Mutating a minibinder against a Ralstonia HTH crp-type domain-containing protein

Target sequence: MLTAVAETSLSAYHALQMDGQIQPKEQEVLAAFGGKSDVLLTRQEIASKTGMAINSVCGRVKGLLEKGSLQVRSSRISPITRKSQELLGLPVKPQQ

Starting binder: DPEIREIVSHMTNHIRSGNFEEVTPRQFRNLRKLYLKNLSKMSKKQIKLYQEFERRFLEALARQ

This is the structural model for those sequences.
Amino acid sequence: MLTAVAETSLSAYHALQMDGQIQPKEQEVLAAFGGKSDVLLTRQEIASKTGMAINSVCGRVKGLLEKGSLQVRSSRISPITRKSQELLGLPVKPQQ
Amino acid sequence: DPEIREIVSHMTNHIRSGNFEEVTPRQFRNLRKLYLKNLSKMSKKQIKLYQEFERRFLEALARQ
Repeated sequence: MLTAVAETSLSAYHALQMDGQIQPKEQEVLAAFGGKSDVLLTRQEIASKTGMAINSVCGRVKGLLEKGSLQVRSSRISPITRKSQELLGLPVKPQQ
Repeated sequence: DPEIREIVSHMTNHIRSGNFEEVTPRQFRNLRKLYLKNLSKMSKKQIKLYQEFERRFLEALARQ
């Protein structure tokens, strides 16, 4: 194990490759992170980067979270909406 | 920059969807406040995006 960050990025990549069930639109969402474990994005930011409608992003994120290909890493309060927003990232540490 | 990303993602998503009626006056004021706070760090493209967002919001408000 080199580092937790390096291991987590490699683990996320392997999970994507081994789970032949990642759909094309889910791949598009994952691409927004550029394979970098230090990139954290909200669903709104993913929508903005990919060009997908926010509802479509939400559905893909749900599937990716269930598969373990994305992880909720943190949260923040939107200063615009005053609502909590989850910050999503590539998995940091695989769970069994 | 997280604040600029929040501003830009909000504006981009509403402009793309065309749905400005869901933007409340309070949300617009909060967004405008953040935009002005970060104005010195914004690109020409981002400033044009804000101008379009503001125009579209005011048009939608006027239709109500």

All structures and binding outcomes here are computed predictions, not measurements.

Q: Design 1 makes Asn13Thr and Leu34Val in the starting binder, the running best. Asn13, in helix 1, hydrogen-bonds to the backbone of target Gln44 and Ser48; Leu34, in helix 2, rests on target Pro79. What happens?

A: Predicted binding weakens sharply, and no reliable complex emerges. Both replacements branch close to the backbone and may fall short of their partners, though either could be responsible.

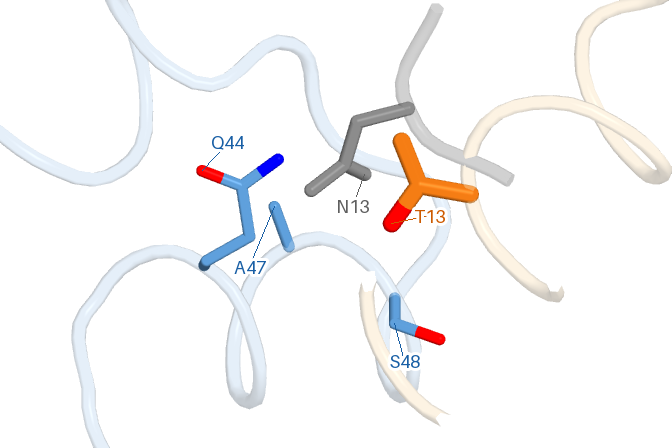
Asn13Thr near target Gln44 and Ser48, with the old side chain gray, the new one orange and target residues blue. Throughout, dashed lines are the polar contacts of just the one model drawn; the text goes by what most predictions agree on, which may be fewer bonds.

Q: Design 2 makes Glu6Thr. In helix 1, Glu6 forms a salt bridge with target Arg76, hydrogen-bonds to Ser78 and touches Pro79 and Ile80. How does threonine fare?

A: It is predicted to weaken binding, leaving the placement uncertain. A short, neutral residue cannot keep the salt bridge, which may matter in this particular binder.

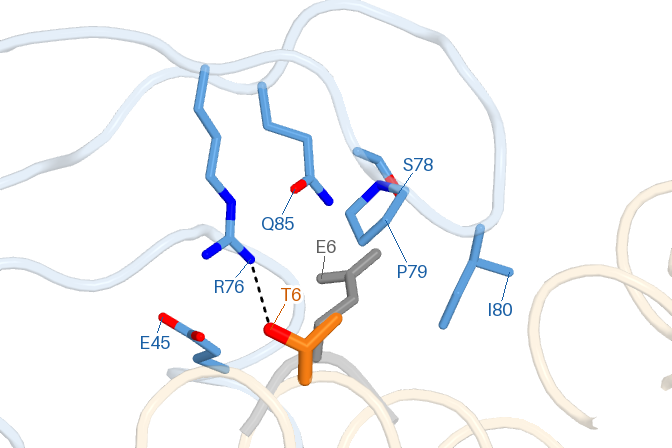
Glu6Thr near target Arg76, Ser78, Pro79 and Ile80.

Q: Design 3 pairs Arg16Glu with Leu34Phe. Arg16, in helix 1, hydrogen-bonds to the backbone of target Ala47 and lies against Gly51, while Leu34 meets Pro79. What follows?

A: The pair is predicted to weaken binding greatly, with no dependable pose. Glutamate cannot donate a hydrogen bond to a backbone carbonyl, and phenylalanine may crowd Pro79; their effects are not separated.

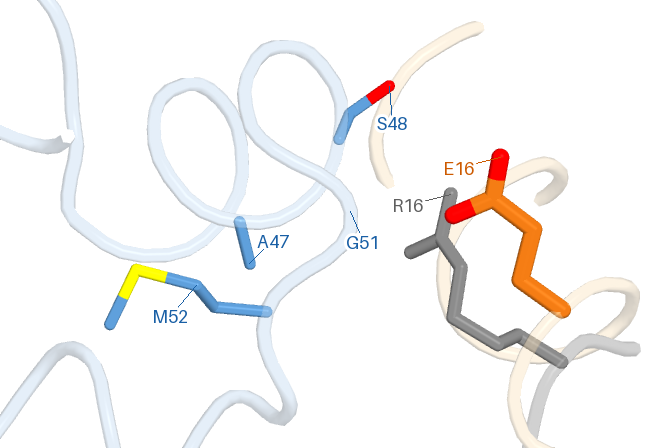
Arg16Glu near target Ala47 and Gly51.

Q: Design 4 tries Glu6Asp and Arg16Lys, at the residues contacting target Arg76 and Ala47 respectively. What is the effect of keeping both charges?

A: Modelled binding is much weaker and the docking unclear. Charge alone seems insufficient: aspartate has less reach, and lysine lacks arginine's flat guanidinium group.

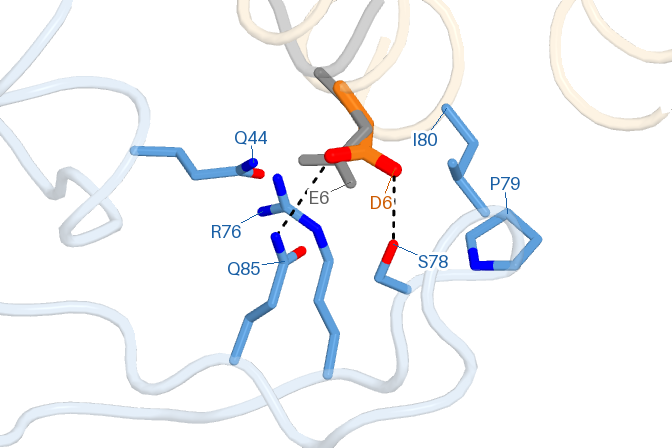
Glu6Asp near target Arg76 and Ser78.

Q: Design 5 combines Pro2Ala, Arg5Lys, Leu31Ile and Leu34Tyr. In helix 1, Pro2 grazes target Glu45 and Arg76, while Arg5 forms a salt bridge with Glu45 and hydrogen-bonds to the Leu40 backbone. In helix 2, Leu31 touches target Ile80 and Leu34 touches Pro79. What results?

A: Predicted binding drops steeply. With both helices altered and no trustworthy complex to inspect, no single mutation can be blamed.

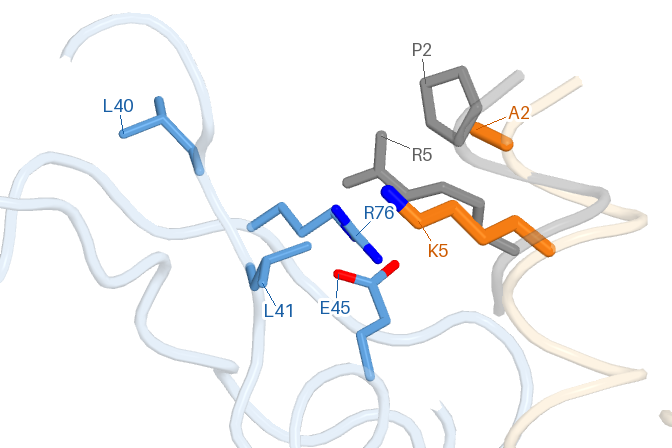
Arg5Lys and Pro2Ala near target Leu40, Glu45 and Arg76.

Q: Design 6 makes Glu6Leu, Gln27Met, Asn30Trp and Leu31Phe. All the old residues touch target Ile80; Gln27, in helix 2, also meets Thr81, and Asn30 hydrogen-bonds to the Ile80 backbone. How does a more hydrophobic surface do?

A: It is predicted to weaken binding substantially, and its position is unresolved. Large rings may overfill the space around Ile80 while polar contacts are sacrificed.

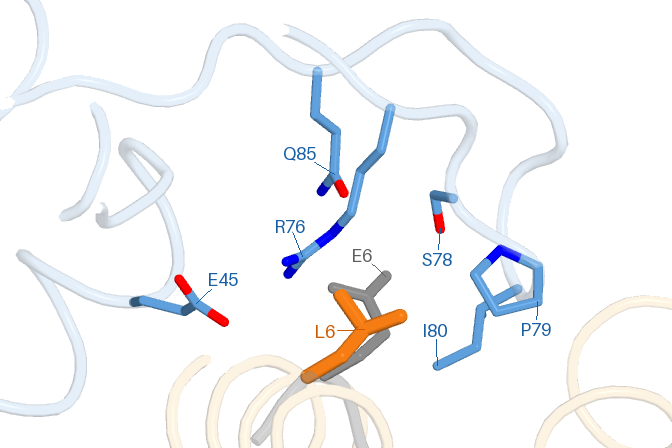
Glu6Leu, overlaid on the earlier pose, near target Arg76, Pro79 and Ile80.

Q: Design 7 makes only Arg5Lys, at the residue linking target Glu45 and the Leu40 backbone. How do the two basic side chains compare?

A: Lysine is predicted to weaken binding greatly, and the pose becomes unreliable. Arginine's broader array of hydrogen-bond donors probably suits this site better. This mutation alone could account for design 5.

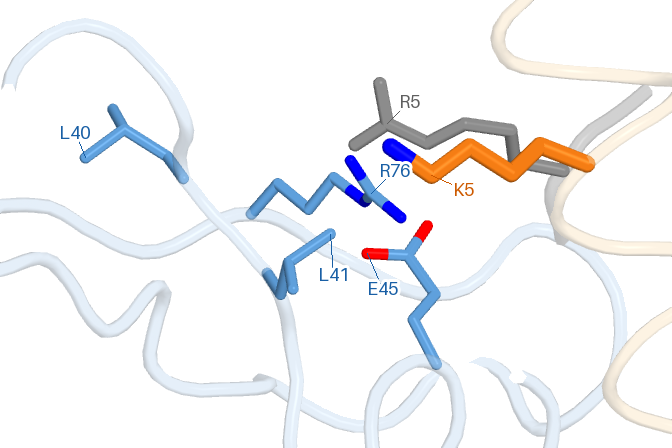
Arg5Lys near target Leu40 and Glu45.

Q: Design 8 makes Arg5Asn and Leu31Arg, replacing the partner of target Glu45 and a neighbor of target Ile80. What is the outcome?

A: Computed binding is far weaker, without a settled arrangement. Asparagine cannot form the salt bridge, and arginine may bring unwelcome charge to a hydrophobic contact.

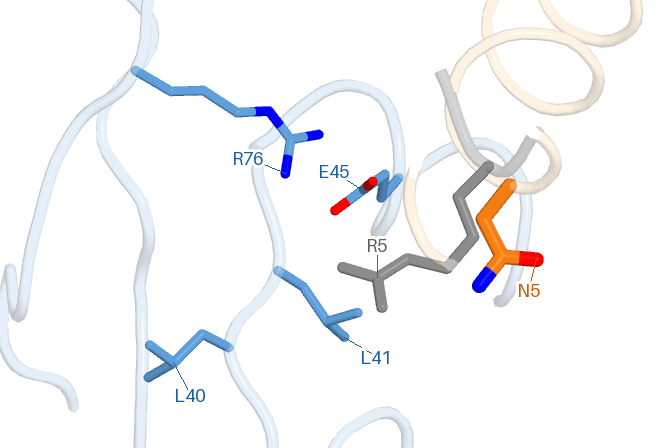
Arg5Asn, overlaid on the earlier pose, near target Leu40 and Glu45.

Q: Design 9 makes Asn30His and Leu34Ile, where helix 2 hydrogen-bonds to target Ile80 and leans on Pro79. What happens?

A: Together they are predicted to weaken binding markedly, and no convincing complex forms. Both alter side-chain shape, so this target loop may demand a close fit at one position or both.

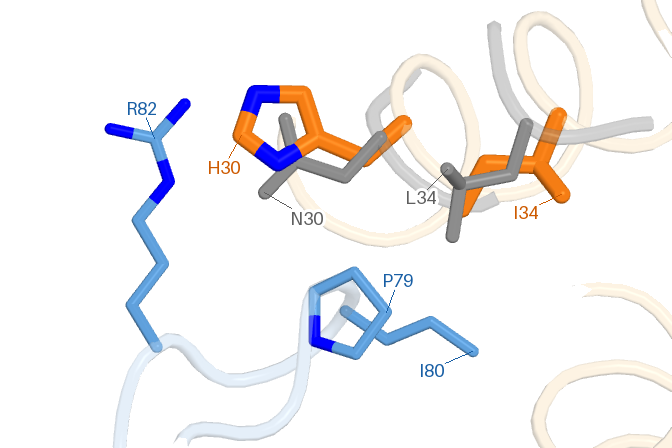
Asn30His and Leu34Ile near target Pro79, Ile80 and Arg82.

Q: Design 10 makes Arg16Lys by itself, changing the contact with target Ala47 and Gly51. What does this do?

A: Predicted binding falls a long way, enough to account for design 4, and the placement is doubtful. Lysine may hold a charge near the target without reproducing arginine's fit; this need not mean the contact is indispensable.

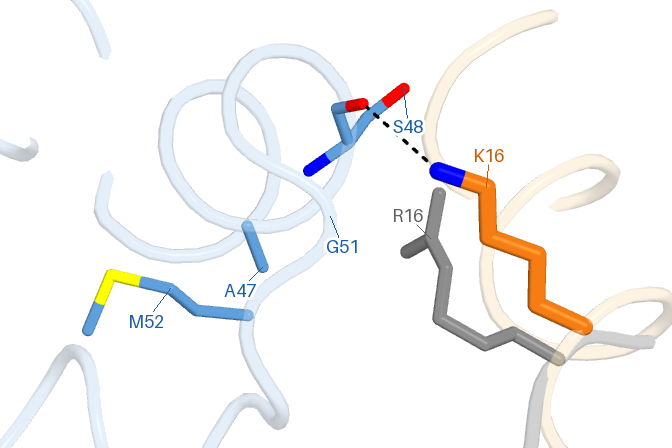
Arg16Lys near target Ala47 and Gly51.

Q: Design 11 pairs Glu6Val with Ser9His in helix 1. Glu6 engages target Arg76, and Ser9 sits against target Glu45. How does it compare?

A: The pair is predicted to weaken binding severely, with no firm pose. Histidine may be too bulky for serine's place, although the loss of glutamate could also contribute.

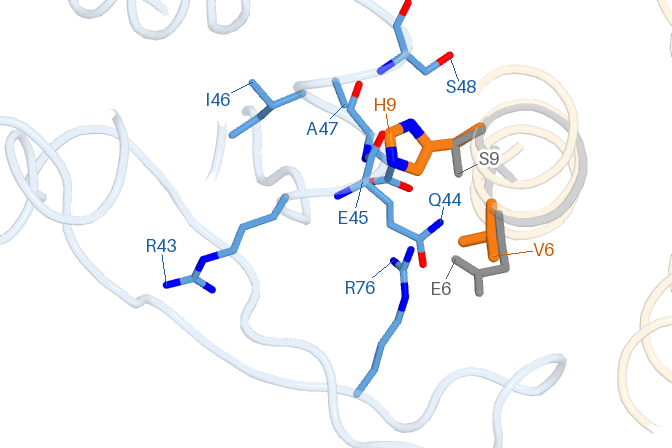
Glu6Val and Ser9His, overlaid on the earlier pose, near target Glu45 and Arg76.

Q: Design 12 makes Asn13His and Arg16Ile, at residues that hydrogen-bond to the target backbone at Gln44, Ser48 and Ala47. What follows?

A: Modelled binding weakens greatly and the complex is poorly defined. Isoleucine's side chain cannot hydrogen-bond, and histidine may not match asparagine's geometry.

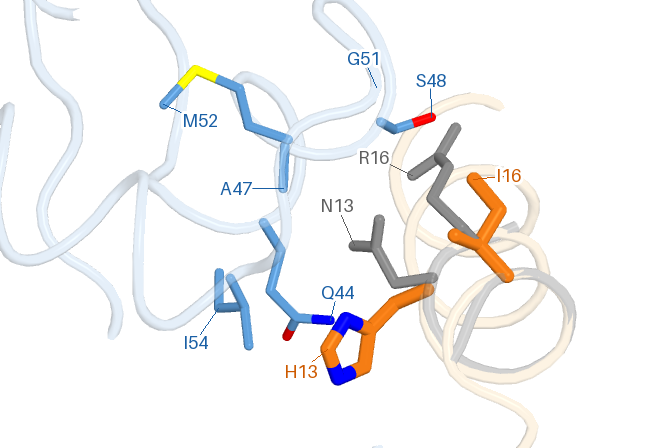
Asn13His and Arg16Ile, overlaid on the earlier pose, near target Gln44, Ala47 and Ser48.

Q: Design 13 makes Ser9Val and Arg26Met. Ser9 touches target Glu45; Arg26, in helix 2, has no persistent target contact. What results?

A: This is predicted to strengthen binding and becomes the running best. Val9 nestles against target Gln44, Glu45 and Ser48, and Met26 lies along Arg82. Binder Thr12 loosens its contact with Ser48, and Arg5 is no longer close to the like-charged Arg76. Added nonpolar contact or reduced repulsion could explain the gain, which belongs to the pair.

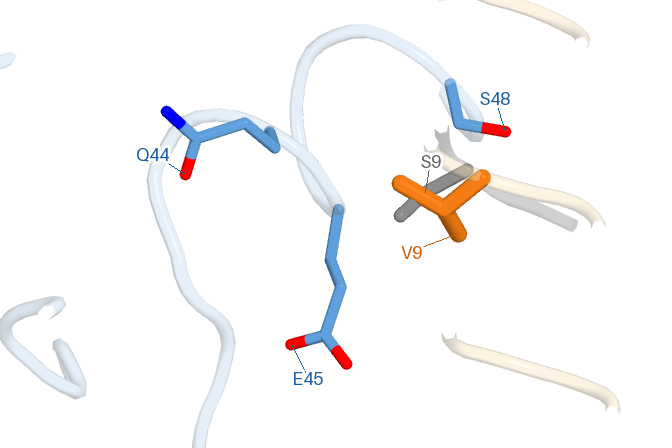
Ser9Val near target Gln44, Glu45 and Ser48.

Q: Design 14 adds Thr12Val and Leu34Ala to the running best. Thr12, in helix 1, only brushes target Ser48, while Leu34 rests on Pro79. What is the effect?

A: Predicted binding is much weaker, with no credible docking. Alanine probably leaves Pro79 uncovered, but valine's share is unknown.

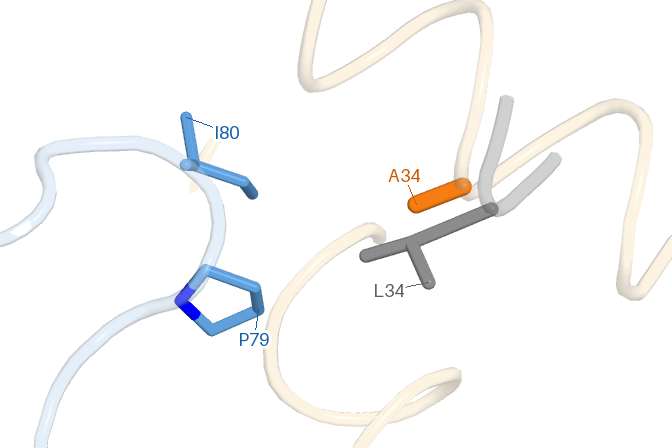
Leu34Ala near target Pro79 and Ile80.

Q: Design 15 makes Pro2Gln and Arg16Asn. Pro2 now has no lasting target contact, while Arg16 still meets target Ala47 and Gly51. How does it fare?

A: The pair is predicted to strengthen binding and is carried forward. Gln2 just reaches target Arg76, and Asn16 makes no consistent contact. These contacts do not explain the gain, but they suggest Arg16 is dispensable in this setting.

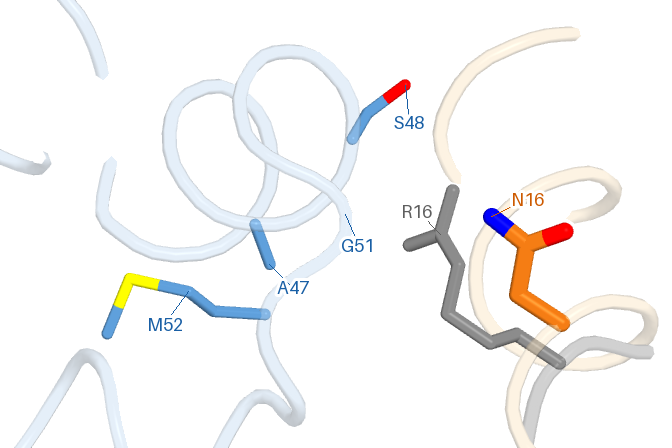
Arg16Asn near target Ala47 and Gly51.

Q: Design 16 makes Val9Thr and His10Ser in helix 1. Val9 contacts target Gln44, Glu45 and Ser48, and His10 touches Ile80. What happens?

A: They are predicted to weaken binding considerably, leaving the pose in doubt. Threonine swaps a methyl for a hydroxyl and serine removes a ring, so lost nonpolar contact is a plausible cause.

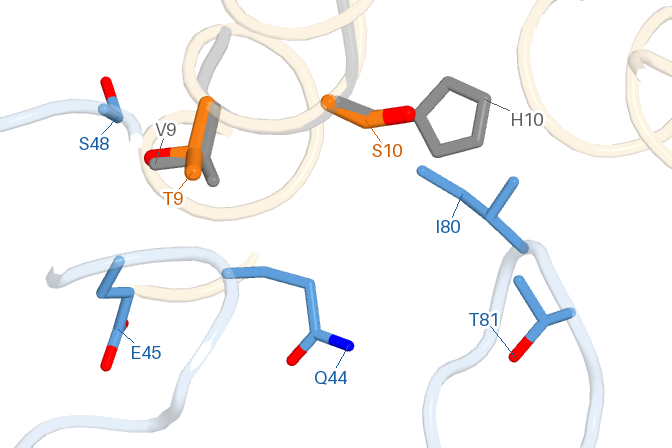
Val9Thr and His10Ser, overlaid on the earlier pose, near target Gln44, Glu45, Ser48 and Ile80.

Q: Design 17 makes His10Phe alone, exchanging the ring that meets target Ile80. What follows?

A: Phenylalanine is predicted to strengthen binding and joins the running best. Phe10 keeps the Ile80 contact, and its larger, nonpolar ring probably suits that hydrophobic side chain better.

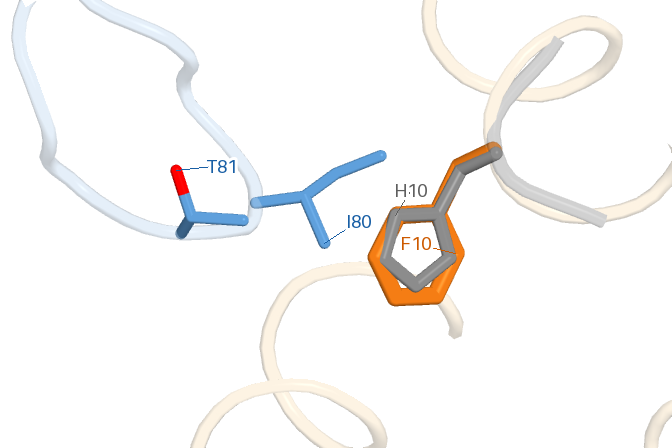
His10Phe near target Ile80 and Thr81.

Q: Design 18 combines Gln2Glu, Glu6Pro, Thr12Glu and Asn30Asp. Gln2 lies against target Arg76, Glu6 hydrogen-bonds to Ser78 and touches Pro79 and Ile80, Thr12 skims Ser48, and Asn30 hydrogen-bonds to the Ile80 backbone. What results?

A: Computed binding weakens sharply, and no dependable complex appears. Proline may distort helix 1, and aspartate lacks asparagine's hydrogen-bond donor, but neither is tested alone.

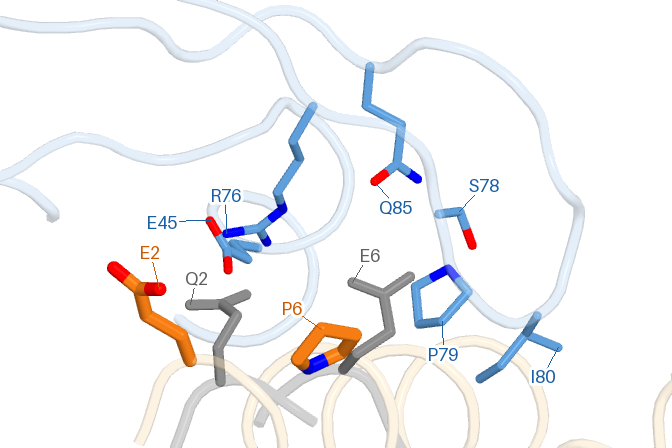
Glu6Pro and Gln2Glu near target Glu45, Arg76 and Ser78.

Q: Design 19 makes Asp1Ser, Glu6Thr, Asn16Arg and Lys33Arg. Glu6 contacts target Ser78, Pro79 and Ile80; terminal Asp1, Asn16 and helix 2's Lys33 have no regular target partners. How does it compare?

A: The set is predicted to strengthen binding and is kept. Thr6 gives up the Ser78 hydrogen bond but still touches Pro79 and Ile80. Arg16 regains Ala47 and Gly51, Gln2 gains a hydrogen bond to target Glu45, and Ser1 and Arg33 make no sustained contact. No mutation can take sole credit. Glu6Thr may cost less than in design 2 because the Arg76 salt bridge is already absent.

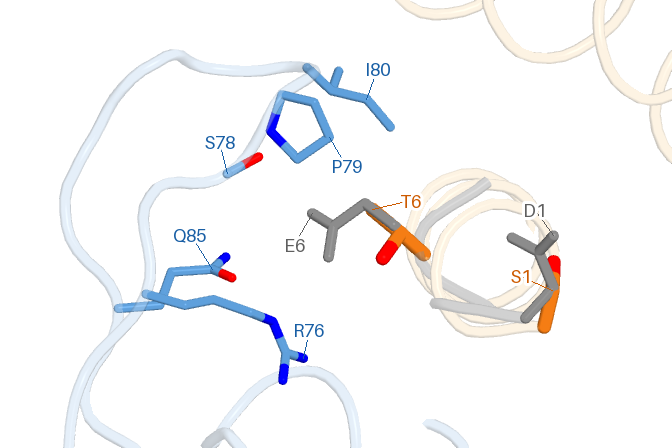
Glu6Thr and Asp1Ser near target Arg76, Ser78, Pro79 and Ile80.

Design 19 is the overall best, with a confidently modelled interface and predicted binding far stronger than the start's. It carries Asp1Ser, Pro2Gln, Glu6Thr, Ser9Val, His10Phe, Arg26Met and Lys33Arg.

Final binder: SQEIRTIVVFMTNHIRSGNFEEVTPMQFRNLRRLYLKNLSKMSKKQIKLYQEFERRFLEALARQ

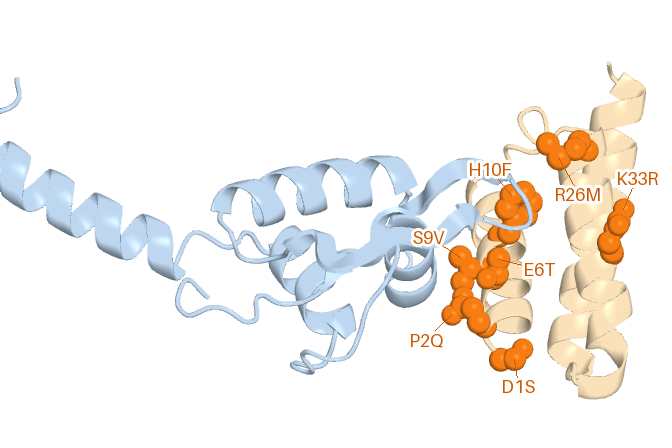
The final complex, with the target pale blue, the binder pale orange and side chains differing from the start as orange spheres.

Along the target helix containing Gln44 to Ser48, the predictions favor binder Arg5 paired with Glu45, a compact nonpolar residue such as Val9, and Asn13 hydrogen-bonding to the backbone. Arg16 adds another backbone bond, though asparagine can be tolerated there. At the target's Pro79 to Thr81 loop, they favor a hydrophobic ring at binder position 10, supported by Thr6, Gln27 and Leu34, with Asn30 hydrogen-bonding to the Ile80 backbone. Met26 and Asn30 also engage target Arg82.

The predictions most clearly disfavor lysine in place of Arg5 or Arg16. They also caution against replacing Asn13, Asn30, Leu31 or Leu34, or putting bulk at position 9, although those changes only ever come with others. Position 6 appears to depend on its surroundings, so a mutation there is best judged in the binder that will carry it.